# Refining a minibinder against CheD1

The target is the chemotaxis protein deaminase CheD1 from Bacillota.

Target sequence: MKKVIGIGEMAISNNHNDTIKTFALGSCVGITAYSPLQKVGGIIHIALPRPARIEDANKRYCYYATTGVPYFIHQFSRKYGCAENELVIRIFGGANSTRQNDTFNVGKRNLEIIQHILNDLNLKIRYAEIGETVSRTIELEVGSGDINIWHQKMII

Starting binder: SEIREYKEFIIRRLMAGDEVTLDQALSYRSLAELLDQLEIRGFELTLEFDEDDGEYVIKGISPEGKESSLYFGGFTAEEMRRLMREFRRERRRR

Co-folded model of the target and the binder:
Amino acid sequence: MKKVIGIGEMAISNNHNDTIKTFALGSCVGITAYSPLQKVGGIIHIALPRPARIEDANKRYCYYATTGVPYFIHQFSRKYGCAENELVIRIFGGANSTRQNDTFNVGKRNLEIIQHILNDLNLKIRYAEIGETVSRTIELEVGSGDINIWHQKMII
Amino acid sequence: SEIREYKEFIIRRLMAGDEVTLDQALSYRSLAELLDQLEIRGFELTLEFDEDDGEYVIKGISPEGKESSLYFGGFTAEEMRRLMREFRRERRRR
Repeated sequence: MKKVIGIGEMAISNNHNDTIKTFALGSCVGITAYSPLQKVGGIIHIALPRPARIEDANKRYCYYATTGVPYFIHQFSRKYGCAENELVIRIFGGANSTRQNDTFNVGKRNLEIIQHILNDLNLKIRYAEIGETVSRTIELEVGSGDINIWHQKMII
Repeated sequence: SEIREYKEFIIRRLMAGDEVTLDQALSYRSLAELLDQLEIRGFELTLEFDEDDGEYVIKGISPEGKESSLYFGGFTAEEMRRLMREFRRERRRR
């Protein structure tokens, strides 16, 4: 089955016939995790580094890197019994803004905090396709662990 | 195409009464076309500003009466006005 997730959402599957897809990673970051031993794979689509208010985190915990990334990783061990150190981690997105004078640089800030969080979890990034000024759409095939990638120019 | 598939995903989520957030990865024309397609499918659309989140939102009521929300993360007032102008142009082309 094809599972599609949006911004601030995640999915994990152990069904070999499943694919998981998320669209339009601009400044957002898609993180894929895959257990080759157990054939369990997932994607989380992170929008922002951290919540401004604690109630935002409780309502939309997959939306933010600081809450969503640990939650996503821990689901593999807690729900699927995968040792977290067996997970193959890949990251995608975090594109730069096409706006002139963008001082917020959300894409870069997302990438920096996600790399920090993964390091704190003792998880190394196997592969990264990040930055630039492209929109990325990614699809994980659960049966193989393969990632399909499509690019579009960011036009705003 | 991937852009068409993405727009179809958004429409299906809004038909189900879900909330959807958009990144600025789509062009103004693509966003305006999306809004036009929602209206053609019978959505009643209202532009609001969500004071709690500090974000623009288009509230939609589906033909079945389900309420949904489309959030425009990171859009400025000028960008939303431009989008609404593009949307009005799409509506006029019908």

Every structure and outcome here is computed, and nothing rests on a binding measurement.

## Step 1: p.Phe9His

Problem: Phe9, in the binder's first helix, rests against target Val4, Ile5 and Gly6. Could p.Phe9His boost affinity?

Solution: No, it is predicted to reduce binding, so the starting design stays. The variant has no reliable modelled pose. Histidine is smaller and more polar than phenylalanine, and probably covers this nonpolar patch less well.

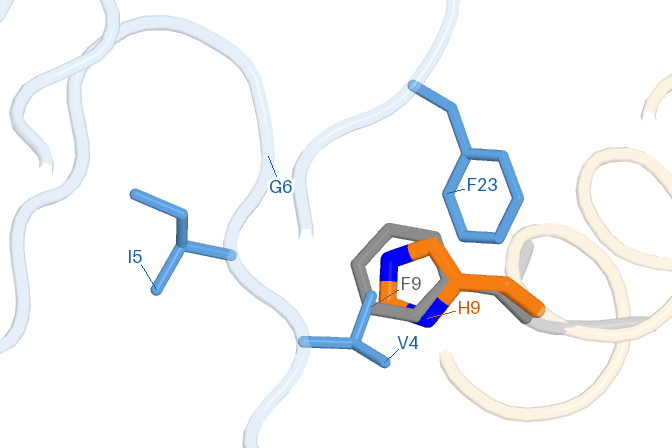
The p.Phe9His site, with the old side chain in gray, the new one in orange, and target Val4, Ile5, Gly6 and Phe23 in blue. Only one of the repeated predictions is pictured each time, with dashes for its possible hydrogen bonds; only those that persist from model to model count as bonds in the text.

## Step 2: p.Asp53Tyr

Problem: Binder Asp53 lies in a loop and makes no steady target contact. Would you say the binder attaches better after p.Asp53Tyr?

Solution: Yes, it is predicted to attach better, and this becomes the best design so far. Tyr53 lies against target Asp56 and Arg60. Binder Glu55 gains a salt bridge to Arg60, and binder Asp23 meets target Ile7. The ring plausibly adds contact surface while removing a negative charge near Asp56.

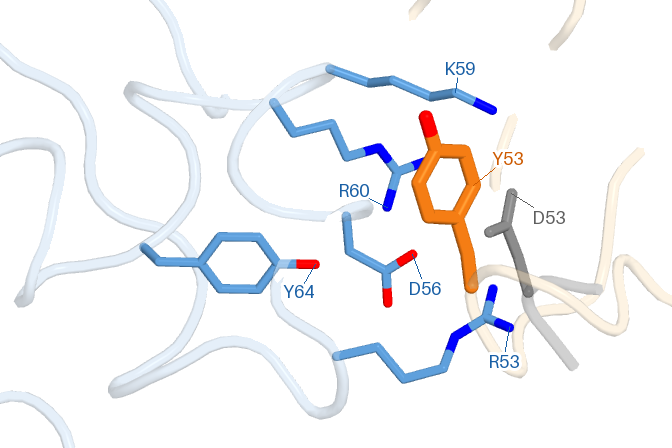
The p.Asp53Tyr site beside target Arg53, Asp56, Lys59 and Arg60.

## Step 3: p.Gln24Gly, p.Tyr28His, p.Tyr53Phe

Problem: Binder loop residue Gln24 hydrogen-bonds to target Arg99 and, like Tyr28 in helix 2, touches target Ile156. Binder Tyr53 meets target Asp56 and Arg60. Do these three mutations favour binding or disfavour it?

Solution: They strongly disfavour it in the prediction and are dropped. No dependable pose emerges. Lost contacts or a loop loosened by glycine could contribute, but no single mutation can be blamed.

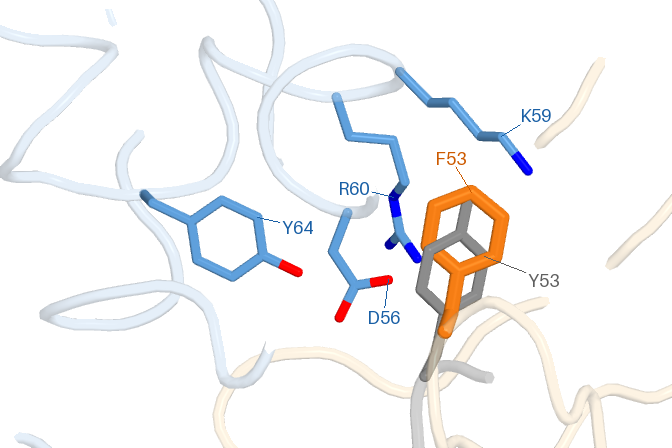
The p.Tyr53Phe site with target Asp56, Lys59, Arg60 and Tyr64.

## Step 4: p.Glu79Asp

Problem: Glu79, in binder helix 3, forms a salt bridge with target Arg99. Claim: the p.Glu79Asp variant and the best design so far bind about equally. True or false?

Solution: True, as modelled, and the mutation is not kept. The shorter acid still pairs with Arg99, which seems sufficient even though binder Gly74 loses its backbone hydrogen bond to that arginine.

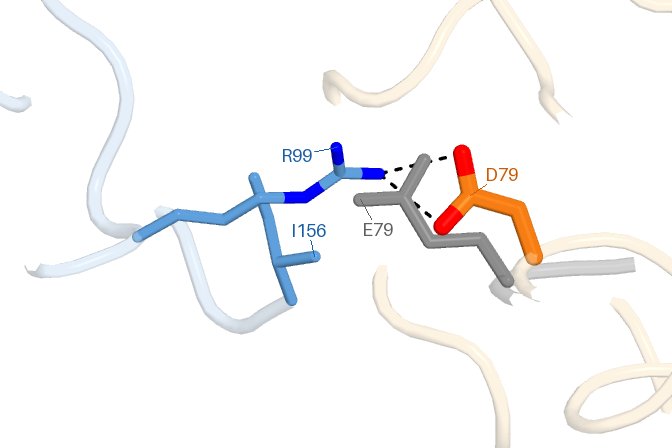
The p.Glu79Asp site near target Arg99 and Ile156.

## Step 5: p.Glu19Pro, p.Leu22Gly, p.Tyr71Ala

Problem: Binder Glu19 (strand 1) and Tyr71 (strand 4) graze target Arg60, while binder Leu22 (strand 1) grazes target Ile7. After these mutations, is binding up, down or flat?

Solution: Predicted binding is far down, and the set is discarded. The binder cannot be placed with confidence. Such light contacts hardly explain the loss, but proline and glycine often destabilize strands, so the fold may suffer.

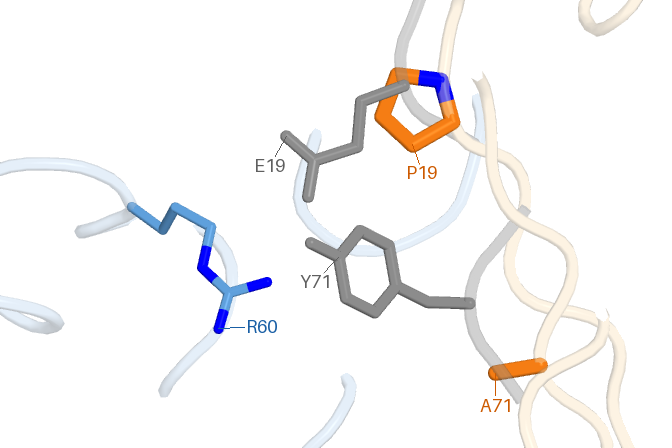
The p.Glu19Pro and p.Tyr71Ala sites around target Arg60.

## Step 6: p.Tyr6Ile, p.Ser27Tyr, p.Glu79Asp

Problem: Binder Tyr6 (helix 1) contacts target Phe23 and Ala24, loop residue Ser27 touches target Ile155, and Glu79 pairs with target Arg99. How does the triple variant bind compared with the best design so far?

Solution: It is predicted to bind far more weakly and is set aside. Its pose is uncertain. Since p.Glu79Asp is tolerated alone, suspicion falls on the lost ring at position 6, the added bulk at 27, or both.

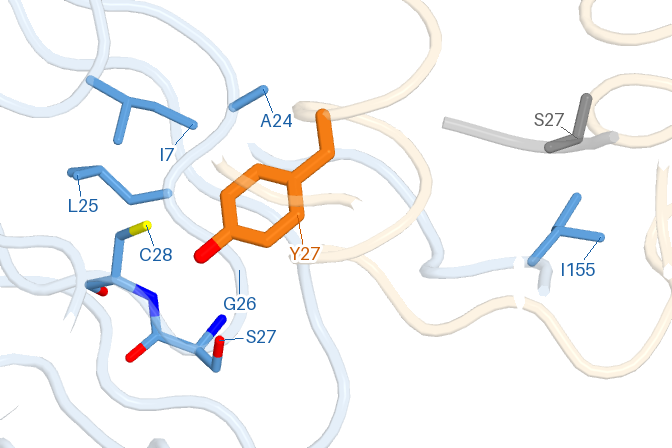
The p.Ser27Tyr site, with the variant laid onto the earlier pose, near target Ile7, Ala24 to Cys28, and Ile155.

## Step 7: p.Glu2Leu, p.Gln24Glu, p.Arg82Ile

Problem: Binder Glu2 (helix 1) pairs with target Lys21 and touches Trp150. Binder Gln24 contacts target Arg99 and Ile156, and binder Arg82 (helix 3) brushes Ile156. Could these mutations boost affinity?

Solution: No, computed binding falls sharply, and none is kept. With three changes and no trustworthy pose, the cause remains open.

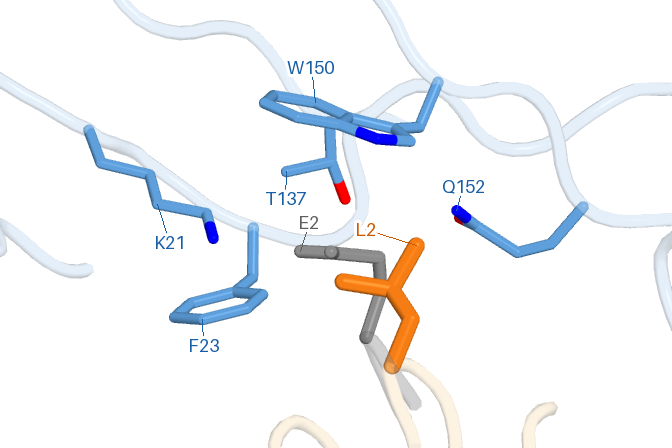
The p.Glu2Leu site among target Lys21, Phe23, Thr137, Trp150 and Gln152.

## Step 8: p.Glu2Ile

Problem: Binder Glu2 still has its salt bridge to target Lys21 and its contact with Trp150. Does the binder attach better after p.Glu2Ile?

Solution: No, it is expected to attach about as before, so Glu2 stays. Ile2 nestles against target Phe23, Thr137, Trp150 and Gln152, and binder Phe9 also reaches Phe23. The broader packing seems to offset the lost salt bridge.

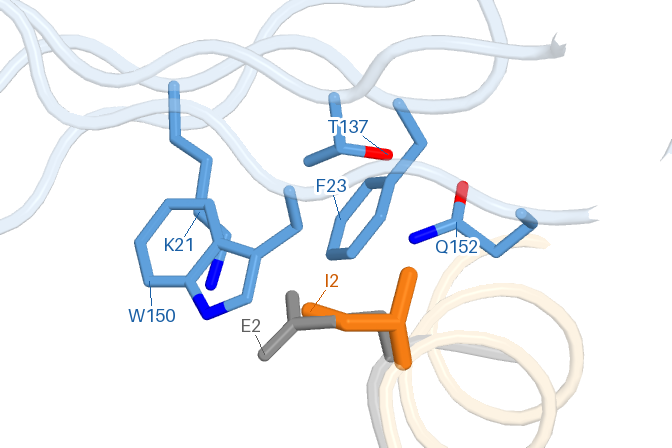
The p.Glu2Ile site among target Lys21, Phe23, Thr137, Trp150 and Gln152.

## Step 9: p.Ala25Lys

Problem: Binder loop residue Ala25 sits against target Ala24. Does p.Ala25Lys favour binding or disfavour it?

Solution: It disfavours predicted binding, and alanine stays. Lys25 makes a backbone-to-backbone hydrogen bond with target Ile156, binder Asp23 bonds to the backbone of target Gly26 and Cys28, and binder Phe9 reaches target Phe23. However, the Ala24 contact goes, Gln24 loses its bond to target Arg99, and binder Ser27 leaves target Ile155. The long side chain may force a costly shift of the loop.

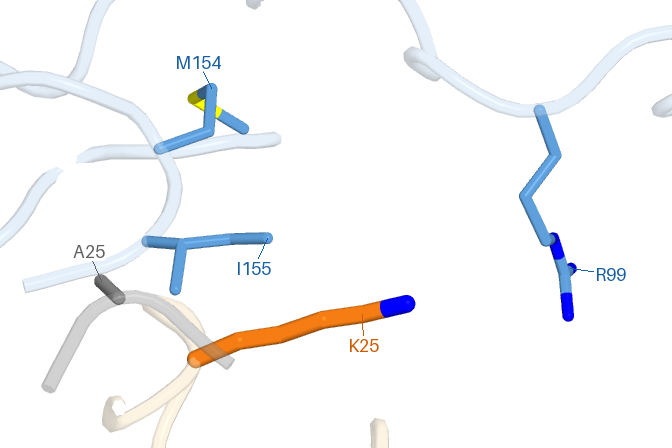
The p.Ala25Lys site, with the old binder laid onto the new pose, near target Arg99, Met154 and Ile155.

## Step 10: p.Arg13Ala

Problem: Arg13, in binder helix 1, forms a salt bridge with target Glu9. Claim: the p.Arg13Ala variant and the best design so far bind about equally. True or false?

Solution: False; the variant is predicted to bind far worse and is dropped. No reliable pose remains. Alanine has neither the reach nor the charge to pair with Glu9, suggesting that this bridge anchors the helix.

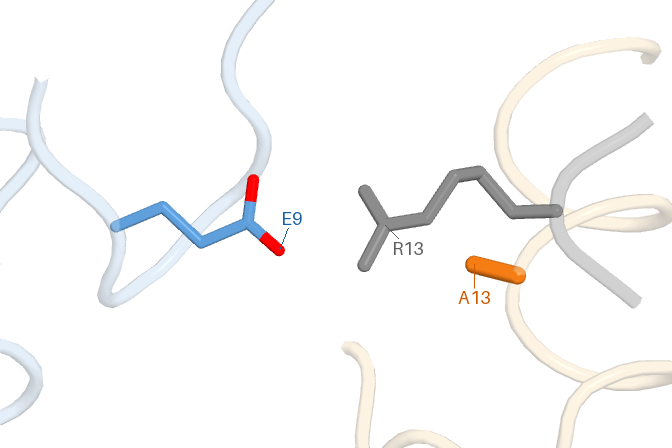
The p.Arg13Ala site opposite target Glu9.

## Step 11: p.Glu19Asp, p.Asp52Asn, p.Glu79Val

Problem: Binder Glu19 brushes target Arg60, loop residue Asp52 brushes target Arg53 and Asp56, and Glu79 pairs with target Arg99. After these mutations, is binding up, down or flat?

Solution: Down, in the prediction, so the set is not kept. Asp19 and Asn52 make no steady contact, and Val79 only skims target Arg99 and Ile156. The lost salt bridge is a plausible cause, though it is not tested alone.

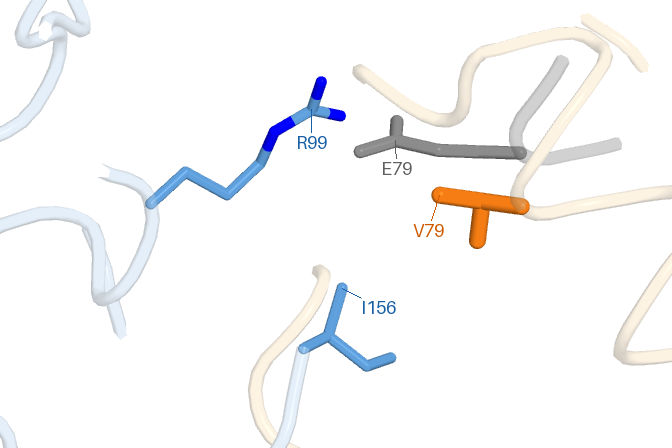
The p.Glu79Val site near target Arg99 and Ile156.

## Step 12: p.Ile3Gln

Problem: Ile3, in binder helix 1, leans on target Gln152. Describe how the p.Ile3Gln variant binds compared with the best design so far.

Solution: It binds far more weakly as modelled, and isoleucine stays. The variant has no convincing pose. One contact seems little to explain so large a loss, so the nonpolar side chain may also help seat the helix within the binder.

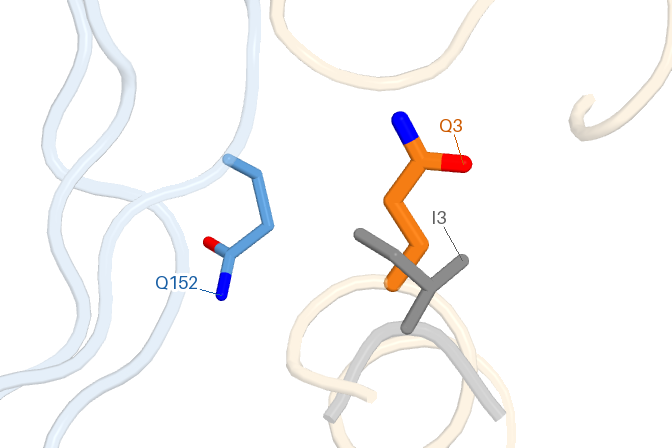
The p.Ile3Gln site, with the variant laid onto the earlier pose, beside target Gln152.

## Step 13: p.Gly73Leu

Problem: Binder loop residue Gly73 has no steady contact with the target. Could p.Gly73Leu boost affinity?

Solution: Yes, predicted binding rises greatly, making this the best design so far. Leu73 packs against target Leu48, probably burying nonpolar surface that glycine cannot cover. The gain comes even though binder Gln24 loses its contacts with target Arg99 and Ile156.

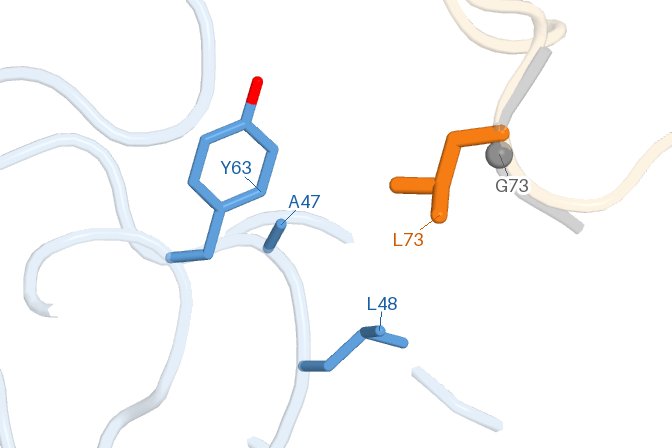
The p.Gly73Leu site with target Ala47, Leu48 and Tyr63.

## Step 14: p.Glu5Asp, p.Tyr6Ile, p.Ala25Leu

Problem: Binder Glu5 (helix 1) forms salt bridges with target Lys2 and Lys21 and touches Phe23. Binder Tyr6 covers target Phe23 and Ala24, and binder Ala25 also meets Ala24. Does the binder attach better after these mutations?

Solution: No, it is predicted to attach far less well, and all three are dropped. Asp5 loses both bridges, Ile6 keeps only Phe23, and binder Glu2 leaves target Trp150. Leu25 keeps Ala24 and adds target Met154. Shorter side chains at 5 and 6 may weaken the helix's hold, but their effects are not separated here.

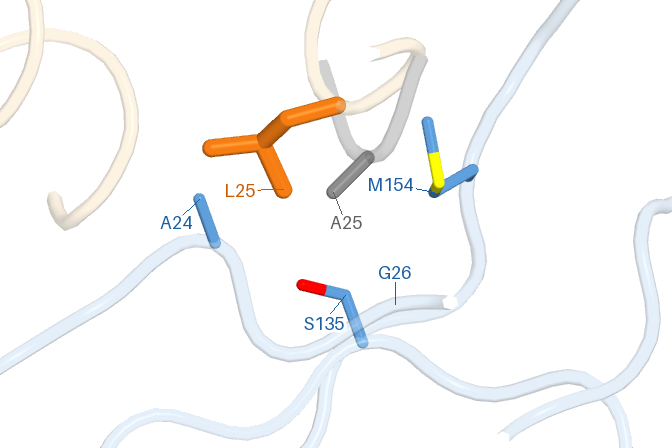
The p.Ala25Leu site with target Ala24, Gly26, Ser135 and Met154.

## Step 15: p.Arg82Met

Problem: Binder Arg82 now hydrogen-bonds to the backbone of target Ile156. Does p.Arg82Met favour binding or disfavour it?

Solution: Neither, the prediction suggests, and arginine stays. Met82 makes no steady target contact, so the hydrogen bond probably contributes little.

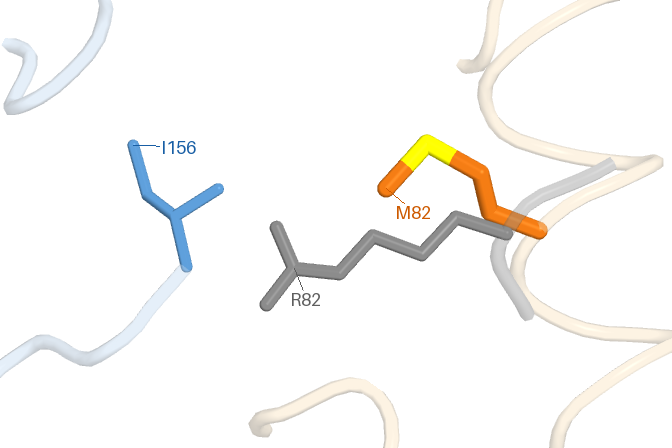
The p.Arg82Met site beside target Ile156.

## Step 16: p.Glu2Ile

Problem: With Leu73 in place, binder Glu2 still contacts target Lys21 and Trp150. Claim: the p.Glu2Ile variant and the best design so far bind about equally. True or false?

Solution: True, as computed, so the mutation is not adopted here. Ile2 and binder Phe9 gain the same contacts as in step 8. Besides the Lys21 bridge, the binder loses Ile3's contact with target Gln152 and Glu5's bridge to target Lys2. Gains and losses appear to cancel.

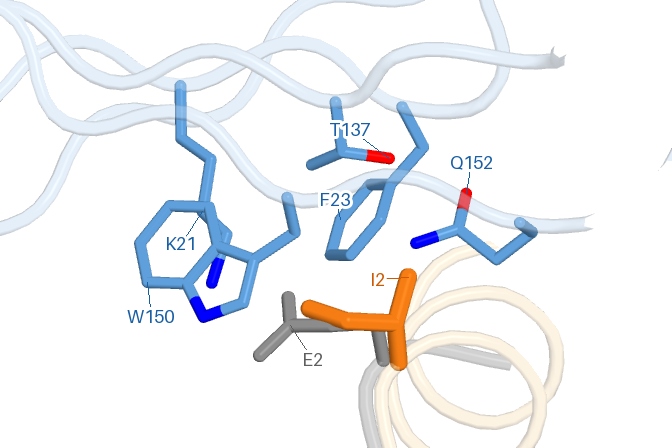
The p.Glu2Ile site facing target Lys21, Phe23, Thr137, Trp150 and Gln152.

## Step 17: p.Glu2Ile, p.Phe9Trp, p.Leu22Val

Problem: Binder Glu2 contacts target Lys21 and Trp150, Phe9 covers target Val4, Ile5 and Gly6, and Leu22 grazes target Ile7. After these mutations, is binding up, down or flat?

Solution: Predicted binding is up, and all three are kept. Ile2 again meets target Phe23, Thr137, Trp150 and Gln152, while Trp9 and Val22 retain their predecessors' partners. Since p.Glu2Ile alone is neutral, the gain probably involves the other mutations. Tryptophan's larger ring may cover its patch better, but no variant isolates it.

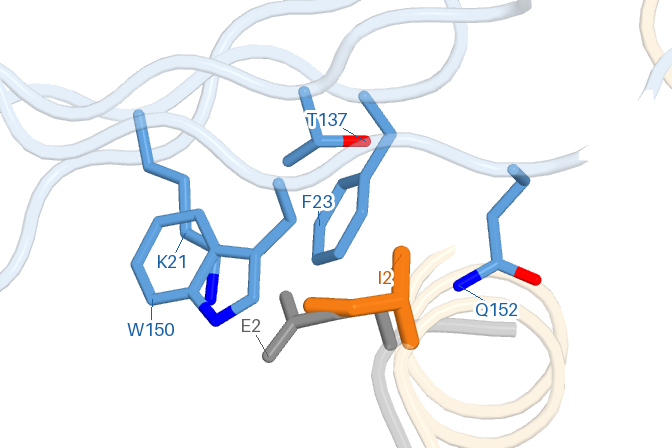
The p.Glu2Ile site with target Lys21, Phe23, Thr137, Trp150 and Gln152.

## What CheD1 wants from a binder

The best design overall comes from step 17 and is predicted to bind far better than the start, with a confidently modelled interface. It carries p.Glu2Ile, p.Phe9Trp, p.Leu22Val, p.Asp53Tyr and p.Gly73Leu.

Final binder: SIIREYKEWIIRRLMAGDEVTVDQALSYRSLAELLDQLEIRGFELTLEFDEDYGEYVIKGISPEGKESSLYFLGFTAEEMRRLMREFRRERRRR

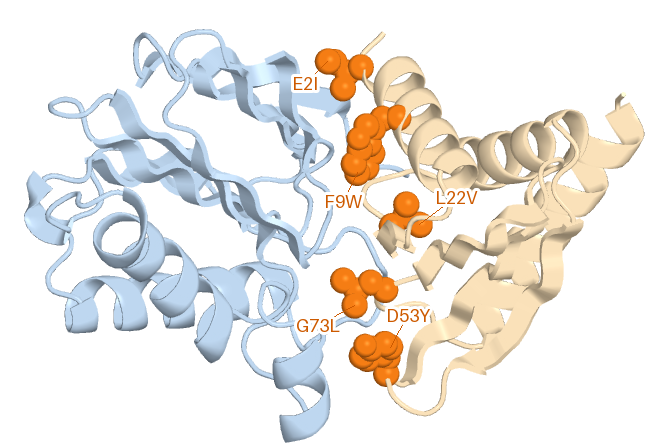
The final complex, with the target in pale blue, the binder in pale orange, and side chains that differ from the start as orange spheres.

Along binder helix 1, the predictions favour nonpolar Ile3 against target Gln152, a large hydrophobic ring at 9 over target Val4 to Gly6, and Arg13 paired with target Glu9. Glu5 and Tyr6 look worth keeping, though that evidence comes from combined mutations. Position 2 accepts glutamate or isoleucine.

In the binder's loops, the clearest predicted gains come from giving idle positions something to pack with: leucine at 73 against target Leu48, and tyrosine at 53 against target Asp56 and Arg60. In helix 3, either acid at 79 serves target Arg99, while Arg82's hydrogen bond appears dispensable.

The predictions argue against glutamine at binder position 3, histidine at 9, alanine at 13 and lysine at 25. Less directly, they also discourage removing the charge at 79, adding bulk at 27, and putting proline or glycine into strand 1.